Q: The target is a winged helix DNA-binding domain-containing protein from Actinomycetota.

Target sequence: MTTEPTGSSTGDAAEHHPRHTLDEVIHSPVRLSVVAALSGVEKADFKTLRDTIELSDPTLSKQLTVLEAAGYVEISKERSGRRARTWVRLTGAGRAALGAHLDALRAIADLRLPPTSPPGA

Starting nanobody sequence: QVQLVESGGGLVQAGGSLRLSCAASGSDVGGGVMGWYRQAPGKQRELVAAIDSDGFTDYADSVKGRFTISRGNAKNTVYLQMNSLSVEDTAVYYCAATAGLTTDLEEGPEGYYYWGQGTQVTVSS

Modelled complex:
């Protein structure tokens, strides 16, 4: 009895277009900008993030609520007496999701149509 | 969009009480600060009381011990209980709110993004 090598490699290759792995929460010009800015720091206060991304308070607040609901940011208050500052940090899940999303974007951008070549040979 | 609607103003004798209410419509209010400002004729608008989403409060010195700000169960409503009113409390009272996650209780009026149209409180002697 002939035995073929057990040639199955680990895992299947992905068989679909890379757009299907984009993260819909991060695939927004504003939310991508927010997540990317947060990836470069431990945390940022609300006003600094707002001014860096050039958003209004209502727009940034709305986008952070979406990101928090997805588990991608943590929002905390730091209180000193009657003063409070809102801090925003990218979570581990948010950092991983950003990385995967950027990889998907790169794969989309690098995908090329097959070359038009004469029949070979 | 946020809209703030005040109610509860009116005419009251000195020593009396009123309760103002402010109802916010819209999704961008419950995470920030809501408060009350007032403006008497010929004076600048001044903070009366503010409350953040965690329930921390700030009061103008002139109203401490007499006024109490509180937030309703749905967090979209704030109330101002005004006791021991005097003629110096006569003003138009405006409800105000920060946008979303802006949380500094000592923010000046320029940090409040949303404003109601105001309700008149008149205290007669």
């Amino acid at each position: 009895m002939t035995t073929e090598p057990t040639g199955s490699s680990t895992g299947d290759a992905a068989e679909h277009h890379p757009r299907h792995t984009l993260d819909e929460v991060i695939h927004s010009p504003v939310r991508l900008s927010v997540v990317a800015a947060l990836s470069g720091v431990e945390k940022a206060d609300f006003k600094t993030l707002r001014d860096t991304i050039e958003l209004s308070d209502p727009t940034l607040s709305k986008q952070l609520t979406v990101l928090e609901a997805a588990g991608y940011v943590e929002i905390s208050k730091e209180r000193s007496g009657r003063r409070a500052r809102t801090w925003v940090r990218l979570t581990g899940a948010g950092r991983a999701a950003l990385g995967a999303h950027l990889d998907a974007l790169r794969a989309i951008a690098d995908l090329r149509l097959p070359p038009t070549s004469p029949p070979g040979a | 969009q946020v809209q703030l609607v005040e109610s509860g103003g009116g005419l009251v004798q000195a020593g009396g009480s009123l309760r103002l209410s402010c109802a916010a419509s819209g999704s961008d209010v419950g995470g920030g600060v809501m408060g009350w400002y007032r403006q008497a004729p010929g004076k600048q608008r001044e903070l009366v009381a503010a409350i953040d989403s965690d329930g921390f409060t700030d009061y103008a010195d002139s109203v401490k011990g007499r006024f109490t700000i509180s937030r309703g169960n749905a967090k979209n409503t704030v109330y101002l209980q005004m006791n021991s009113l005097s003629v110096e409390d006569t003003a138009v009272y405006y409800c105000a709110a920060t946008a979303g996650l802006t949380t500094d209780l000592e923010e000046g009026p320029e940090g409040y993004y949303y404003w109601g149209q105001g309700t008149q409180v008149t205290v007669s002697s």

A: All structures and binding effects discussed here are computed predictions, not measurements.

Q: Numbering each chain sequentially, what does the nanobody replacement Thr103 to Ile do in CDR3?

A: The starting design has no reliable pose, so Thr103 has no assignable contacts. The modelled interface improves, and this variant becomes the baseline. Ile103 rests against target Lys77, Ala84, Arg85 and Thr86, whose nonpolar portions probably suit a hydrocarbon side chain better than a hydroxyl.

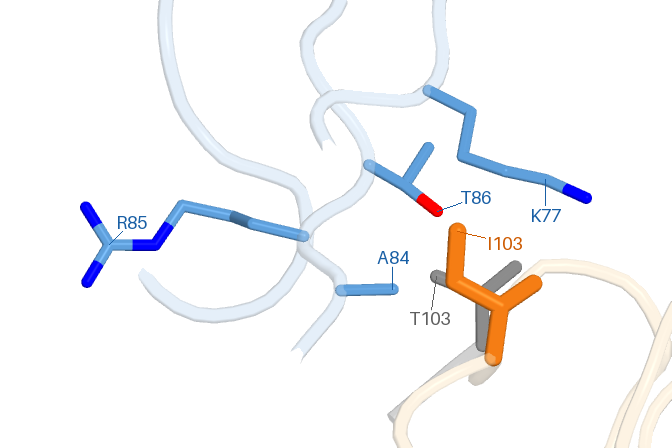
Thr103 to Ile, with the old side chain gray, the new one orange, and target Lys77, Ala84, Arg85 and Thr86 blue. Only one of the repeated predictions is pictured each time, with dashes for its possible hydrogen bonds; the description keeps to bonds found in a majority of the models.

Q: In CDR2, Phe56 lies against target Arg79. What about Phe56 to Asp?

A: Predicted binding is much weaker, with no dependable pose. An acid could pair with arginine, but the ring's broad surface may matter more in this baseline.

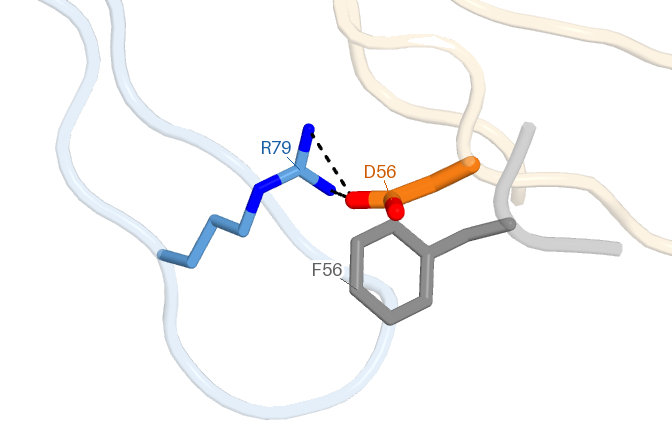
Phe56 to Asp, with target Arg79.

Q: And Leu101 to Thr? This CDR3 leucine nestles among target Phe46, Ser61, Leu64, Ile75 and Thr86, its backbone hydrogen-bonding to that threonine.

A: The modelled interface deteriorates sharply, leaving the nanobody's placement uncertain. Threonine is probably too short and polar for this largely hydrophobic pocket.

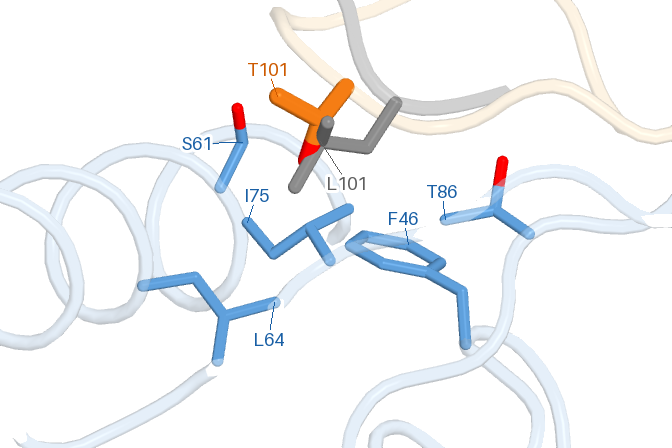
Leu101 to Thr, with target Phe46, Ser61, Leu64, Ile75 and Thr86.

Q: What about combining Ala99 to Val, Thr102 to Tyr, Ile103 to Gln and Tyr113 to Arg in CDR3?

A: Ala99 touches target Asp57 and Pro58, Thr102 hydrogen-bonds to that aspartate, Tyr113 meets that proline, and Ile103 covers the patch around target Ala84. The predicted effect is strongly negative, and no reliable pose remains. Crowding or lost nonpolar contact could contribute, but no single replacement can be blamed.

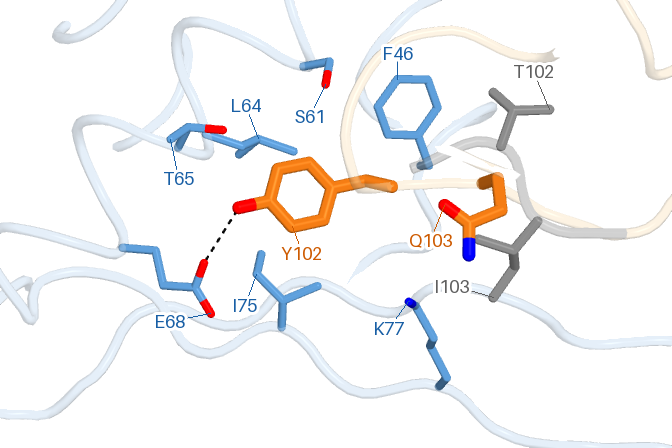
Ile103 to Gln and Thr102 to Tyr, with target Phe46, Ser61, Leu64, Thr65, Glu68, Ile75 and Lys77.

Q: Asp54 in CDR2 forms salt bridges with target Lys77 and Arg79. How does Asp54 to Tyr fare?

A: This variant is expected to be a far weaker binder and has no convincing pose. The likely cost is the negative charge between two basic side chains.

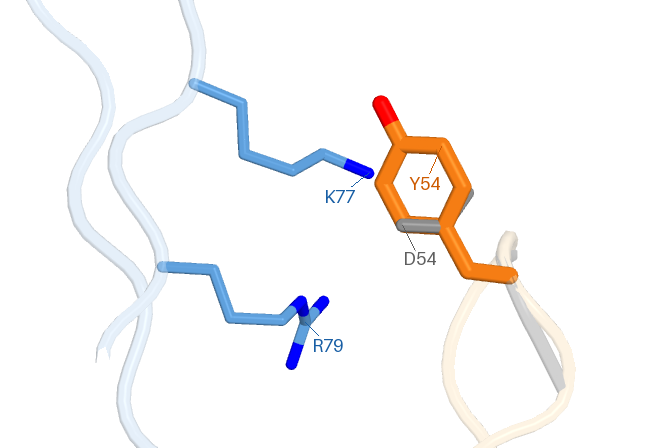
Asp54 to Tyr, laid onto the earlier design's pose, with target Lys77 and Arg79.

Q: What does Phe56 to Gly do, removing the ring beside target Arg79?

A: The modelled interaction gets much weaker, and the pose becomes uncertain. Glycine offers no side chain for packing and may also loosen CDR2.

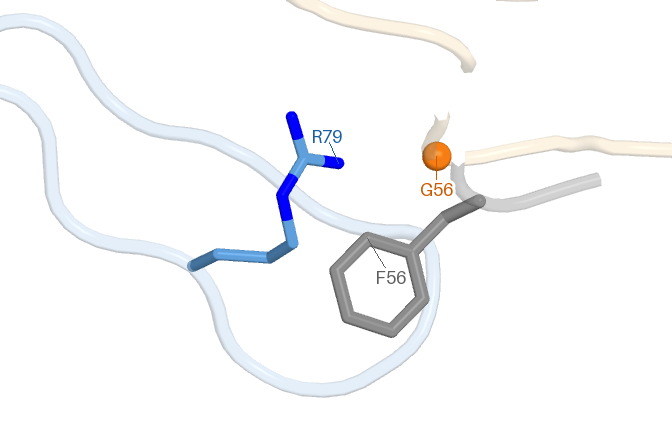
Phe56 to Gly, with target Arg79.

Q: Ser53 in CDR2 just grazes target Lys77. What follows from Ser53 to Tyr?

A: Predicted binding is essentially unchanged, so the baseline keeps serine. Tyr53 leans on target Lys77, and hydrogen bonds appear from nanobody Asp28 to target Ser61 and from the nanobody's Gly31 backbone to target Lys77. Nanobody Asp54 loses its salt bridge to that lysine, perhaps cancelling the gains.

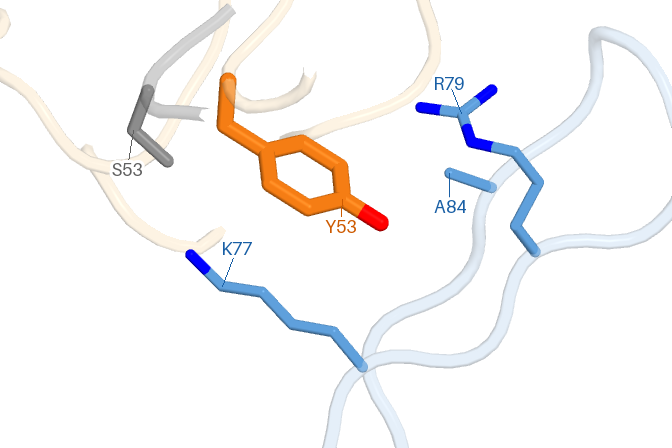
Ser53 to Tyr, with target Lys77, Arg79 and Ala84.

Q: And Glu106 to Thr, in CDR3? The glutamate lies along target Arg83 and forms a salt bridge with it.

A: The predicted effect is positive, and Thr106 joins Ile103 in the baseline. It contacts target Arg82, nanobody Leu105 gains a backbone-to-backbone hydrogen bond with that arginine, and nanobody Tyr113 reaches target Ser56. The shorter side chain may let the loop settle more snugly, outweighing the lost charge pair.

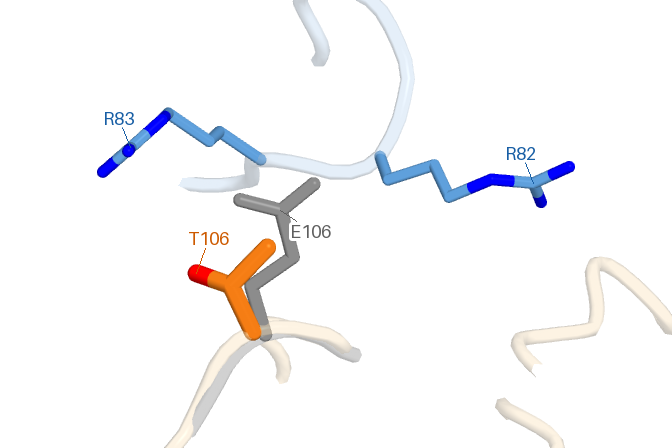
Glu106 to Thr, with target Arg82 and Arg83.

Q: Asp52 in CDR2 makes a salt bridge with target Arg79. What happens with Asp52 to Asn?

A: Predicted binding is far weaker, with no trustworthy pose. Asparagine is similar in size but neutral, which suggests that the charge matters.

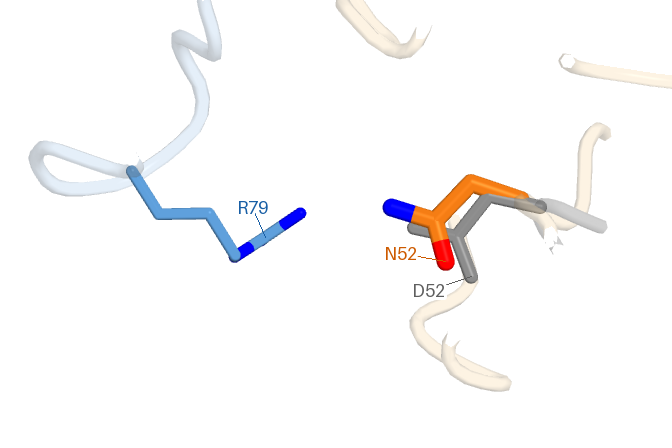
Asp52 to Asn, with target Arg79.

Q: How about Phe56 to Ser, where the ring meets target Arg79?

A: The modelled interface deteriorates greatly. Ser56 touches and hydrogen-bonds to that arginine, and nanobody Asp52 gains contacts, including a salt bridge to target Lys77. However, nanobody Ile103 loses its packing against target Lys77, Ala84 and Arg85, which the polar gains apparently cannot repay.

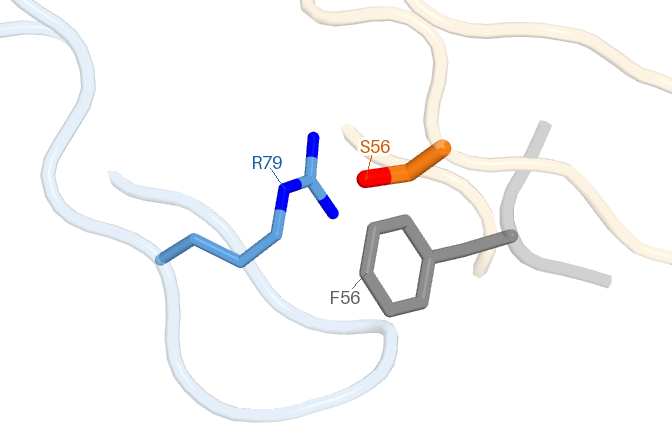
Phe56 to Ser, with target Arg79.

Q: What comes of Phe56 to Ile, Thr106 to Asp, Glu107 to Asp and Tyr113 to His together?

A: In the baseline, Phe56 contacts target Arg79, Thr106 meets target Arg82, Glu107 pairs with target Lys47, and Tyr113 touches target Ser56 and Pro58. The modelled interaction gets weaker. Ile56 and Asp107 keep their partners, His113 hydrogen-bonds to target Asp57, and Asp106 only brushes target Arg82 and Arg83. Despite polar gains elsewhere, nanobody Leu105 loses its backbone bond, and Leu101 and Asp104 lose some packing. CDR3 may sit less well, though the responsible replacement is unclear.

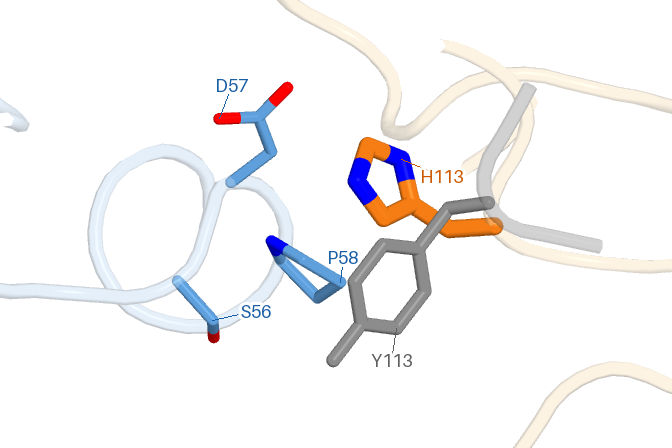
Tyr113 to His, with target Ser56, Asp57 and Pro58.

Q: In CDR1, Asp28 lightly brushes target Pro58 and Ser61. What does Asp28 to Leu do?

A: Its predicted effect is strongly negative. Leu28 finds no lasting contact. Nanobody Ser53 gains a hydrogen bond to target Lys77, while Ile103 loses target Arg85 and Tyr113 loses target Ser56. These small shifts do not explain so large a decline.

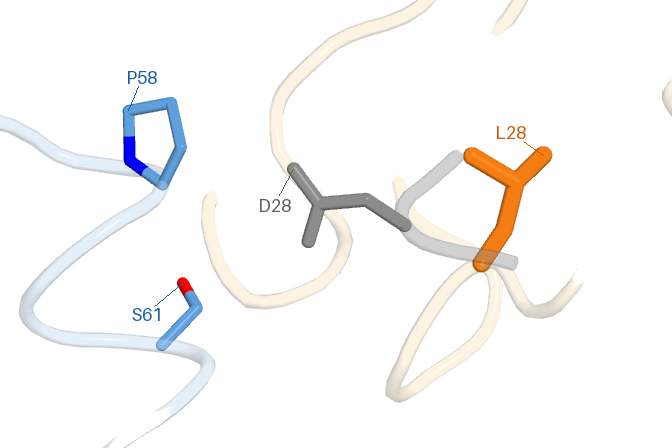
Asp28 to Leu, with target Pro58 and Ser61.

Q: And a variant with Phe56 to Gln, Thr57 to Tyr, Ile103 to Lys and Leu105 to Trp?

A: Beforehand, Phe56 meets target Arg79, Thr57 and Leu105 make backbone hydrogen bonds to target Arg82, and Ile103 covers target Lys77, Ala84 and Arg85. The variant is expected to be a much weaker binder and cannot be placed reliably. Lysine may be repelled by this basic patch, but its effect is not isolated.

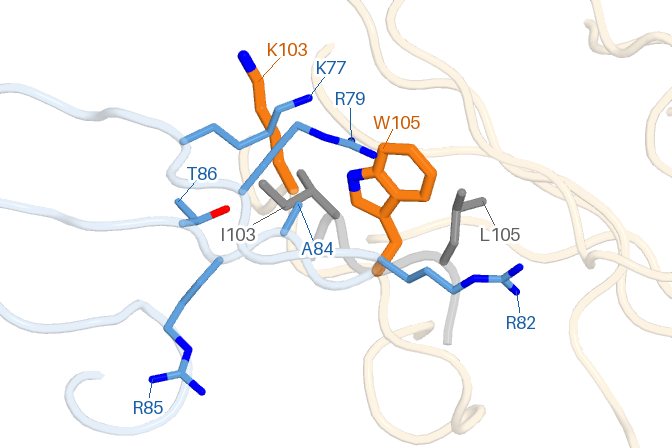
Ile103 to Lys and Leu105 to Trp, with target Lys77, Arg79, Arg82, Ala84, Arg85 and Thr86.

Q: What about Asp52 to Phe, Phe56 to Trp, Thr57 to Gln and Glu107 to Trp?

A: Asp52 and Phe56 engage target Arg79, Thr57 bonds to target Arg82, and Glu107 pairs with target Lys47. With the replacements, predicted binding is weaker. Phe52 lies against target Arg79 and Ala84, and Trp56 spans target Arg79, Gly81 and Arg82, while Gln57 and Trp107 have no steady partners. The added aromatic surface probably cannot offset the lost salt bridges and the backbone bond that nanobody Leu105 also loses.

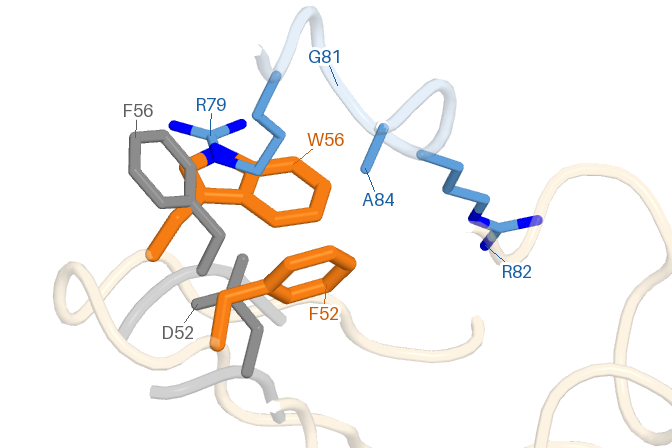
Phe56 to Trp and Asp52 to Phe, with target Arg79, Gly81, Arg82 and Ala84.

Q: How do Phe56 to Tyr, Thr57 to Tyr, Leu101 to Gly and Asp104 to Trp fare together?

A: The original residues contact, respectively, the target's Arg79, its Arg82, its hydrophobic pocket, and its Arg83 and Ala84. The modelled interface deteriorates severely, with no credible pose. Emptying the pocket is a plausible cause, consistent with Leu101 to Thr, although the other replacements may contribute.

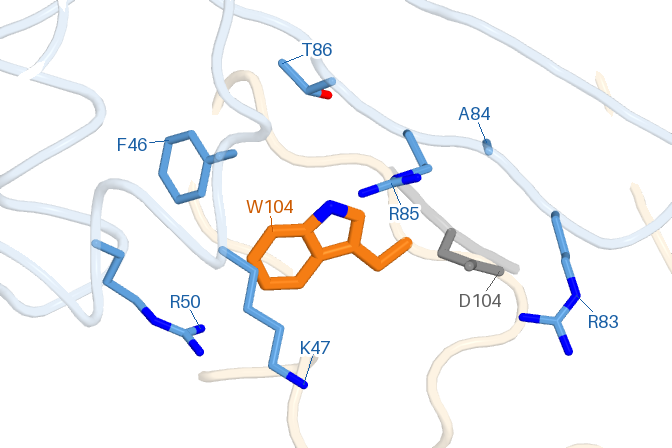
Asp104 to Trp, with target Phe46, Lys47, Arg50, Arg83, Ala84, Arg85 and Thr86.

Q: Thr102 in CDR3 hydrogen-bonds to target Asp57. What happens with Thr102 to Ile?

A: The modelled interaction gets stronger, and Ile102 enters the baseline. It sits against target Phe46, Lys47 and Asp57. Extending the nonpolar contact beside nanobody Leu101 seems worth more than the hydrogen bond.

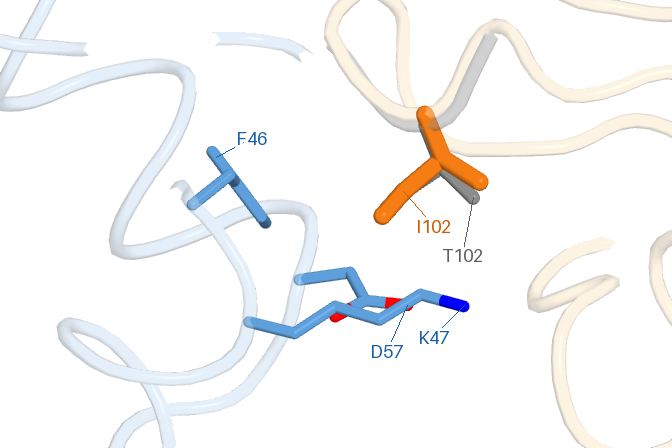
Thr102 to Ile, with target Phe46, Lys47 and Asp57.

Q: And Gly30 to Asp, Phe56 to Ile, Gly111 to Ser and Tyr113 to His?

A: In this baseline, Gly30 in CDR1 has no steady partner, Phe56 only skims target Arg79, Gly111 in CDR3 grazes target Asp57, and Tyr113 touches target Ser56 and Pro58. Predicted binding is stronger, and all four replacements are kept. His113 rests on target Asp57 and Pro58, while the other three make no lasting contact. Nanobody Asp28 gains a salt bridge with target Lys62, which may help, and Ile102 loses target Lys47. No replacement earns individual credit, and since Ile56 and His113 also appear in a variant predicted to be weaker, context probably matters.

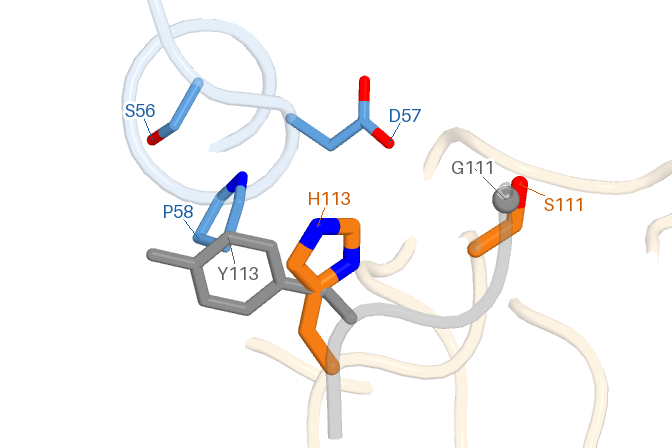
Tyr113 to His and Gly111 to Ser, with target Ser56, Asp57 and Pro58.

Q: Which design comes out best overall?

A: That variant does, carrying Gly30 to Asp, Phe56 to Ile, Thr102 to Ile, Thr103 to Ile, Glu106 to Thr, Gly111 to Ser and Tyr113 to His. Its interface is confidently modelled, and it is expected to be a far stronger binder than the starting design.

Its sequence: QVQLVESGGGLVQAGGSLRLSCAASGSDVDGGVMGWYRQAPGKQRELVAAIDSDGITDYADSVKGRFTISRGNAKNTVYLQMNSLSVEDTAVYYCAATAGLIIDLTEGPESYHYWGQGTQVTVSS

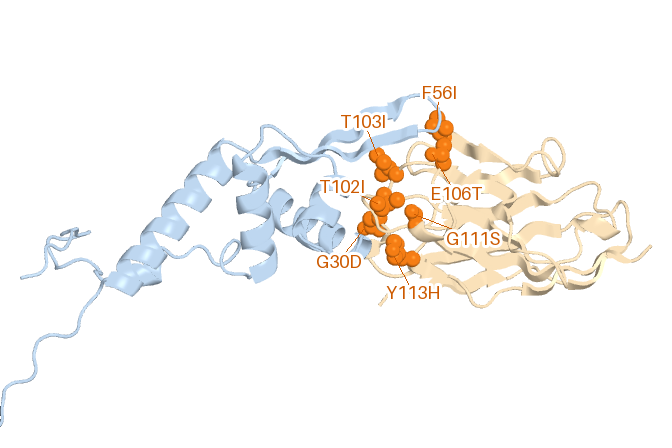
The whole final complex, with the target pale blue, the nanobody pale orange and side chains that differ from the start as orange spheres.

Q: What does this target want from a binder?

A: The predictions favor a hydrophobic CDR3 core: Leu101 in the pocket lined by target Phe46, Leu64 and Ile75, Ile102 beside it, and Ile103 against the target strands bearing Lys77 and Ala84. They also favor compact Thr106, with the Leu105 backbone bonded to target Arg82, while the binder's His113 and Tyr114 rings cover target Pro58.

Around that core, binder acids meet target bases: Asp52 with Arg79, Asp54 with Lys77 and Arg79, Asp58 with Arg82, Glu107 with Lys47, and Asp28 with Lys62.

The predictions disfavor shrinking binder Leu101, neutralizing its Asp28, Asp52 or Asp54, and putting small or polar residues at position 56, where isoleucine is tolerated in the final design. Extra polar contacts are not favored when they come at the expense of CDR3 packing.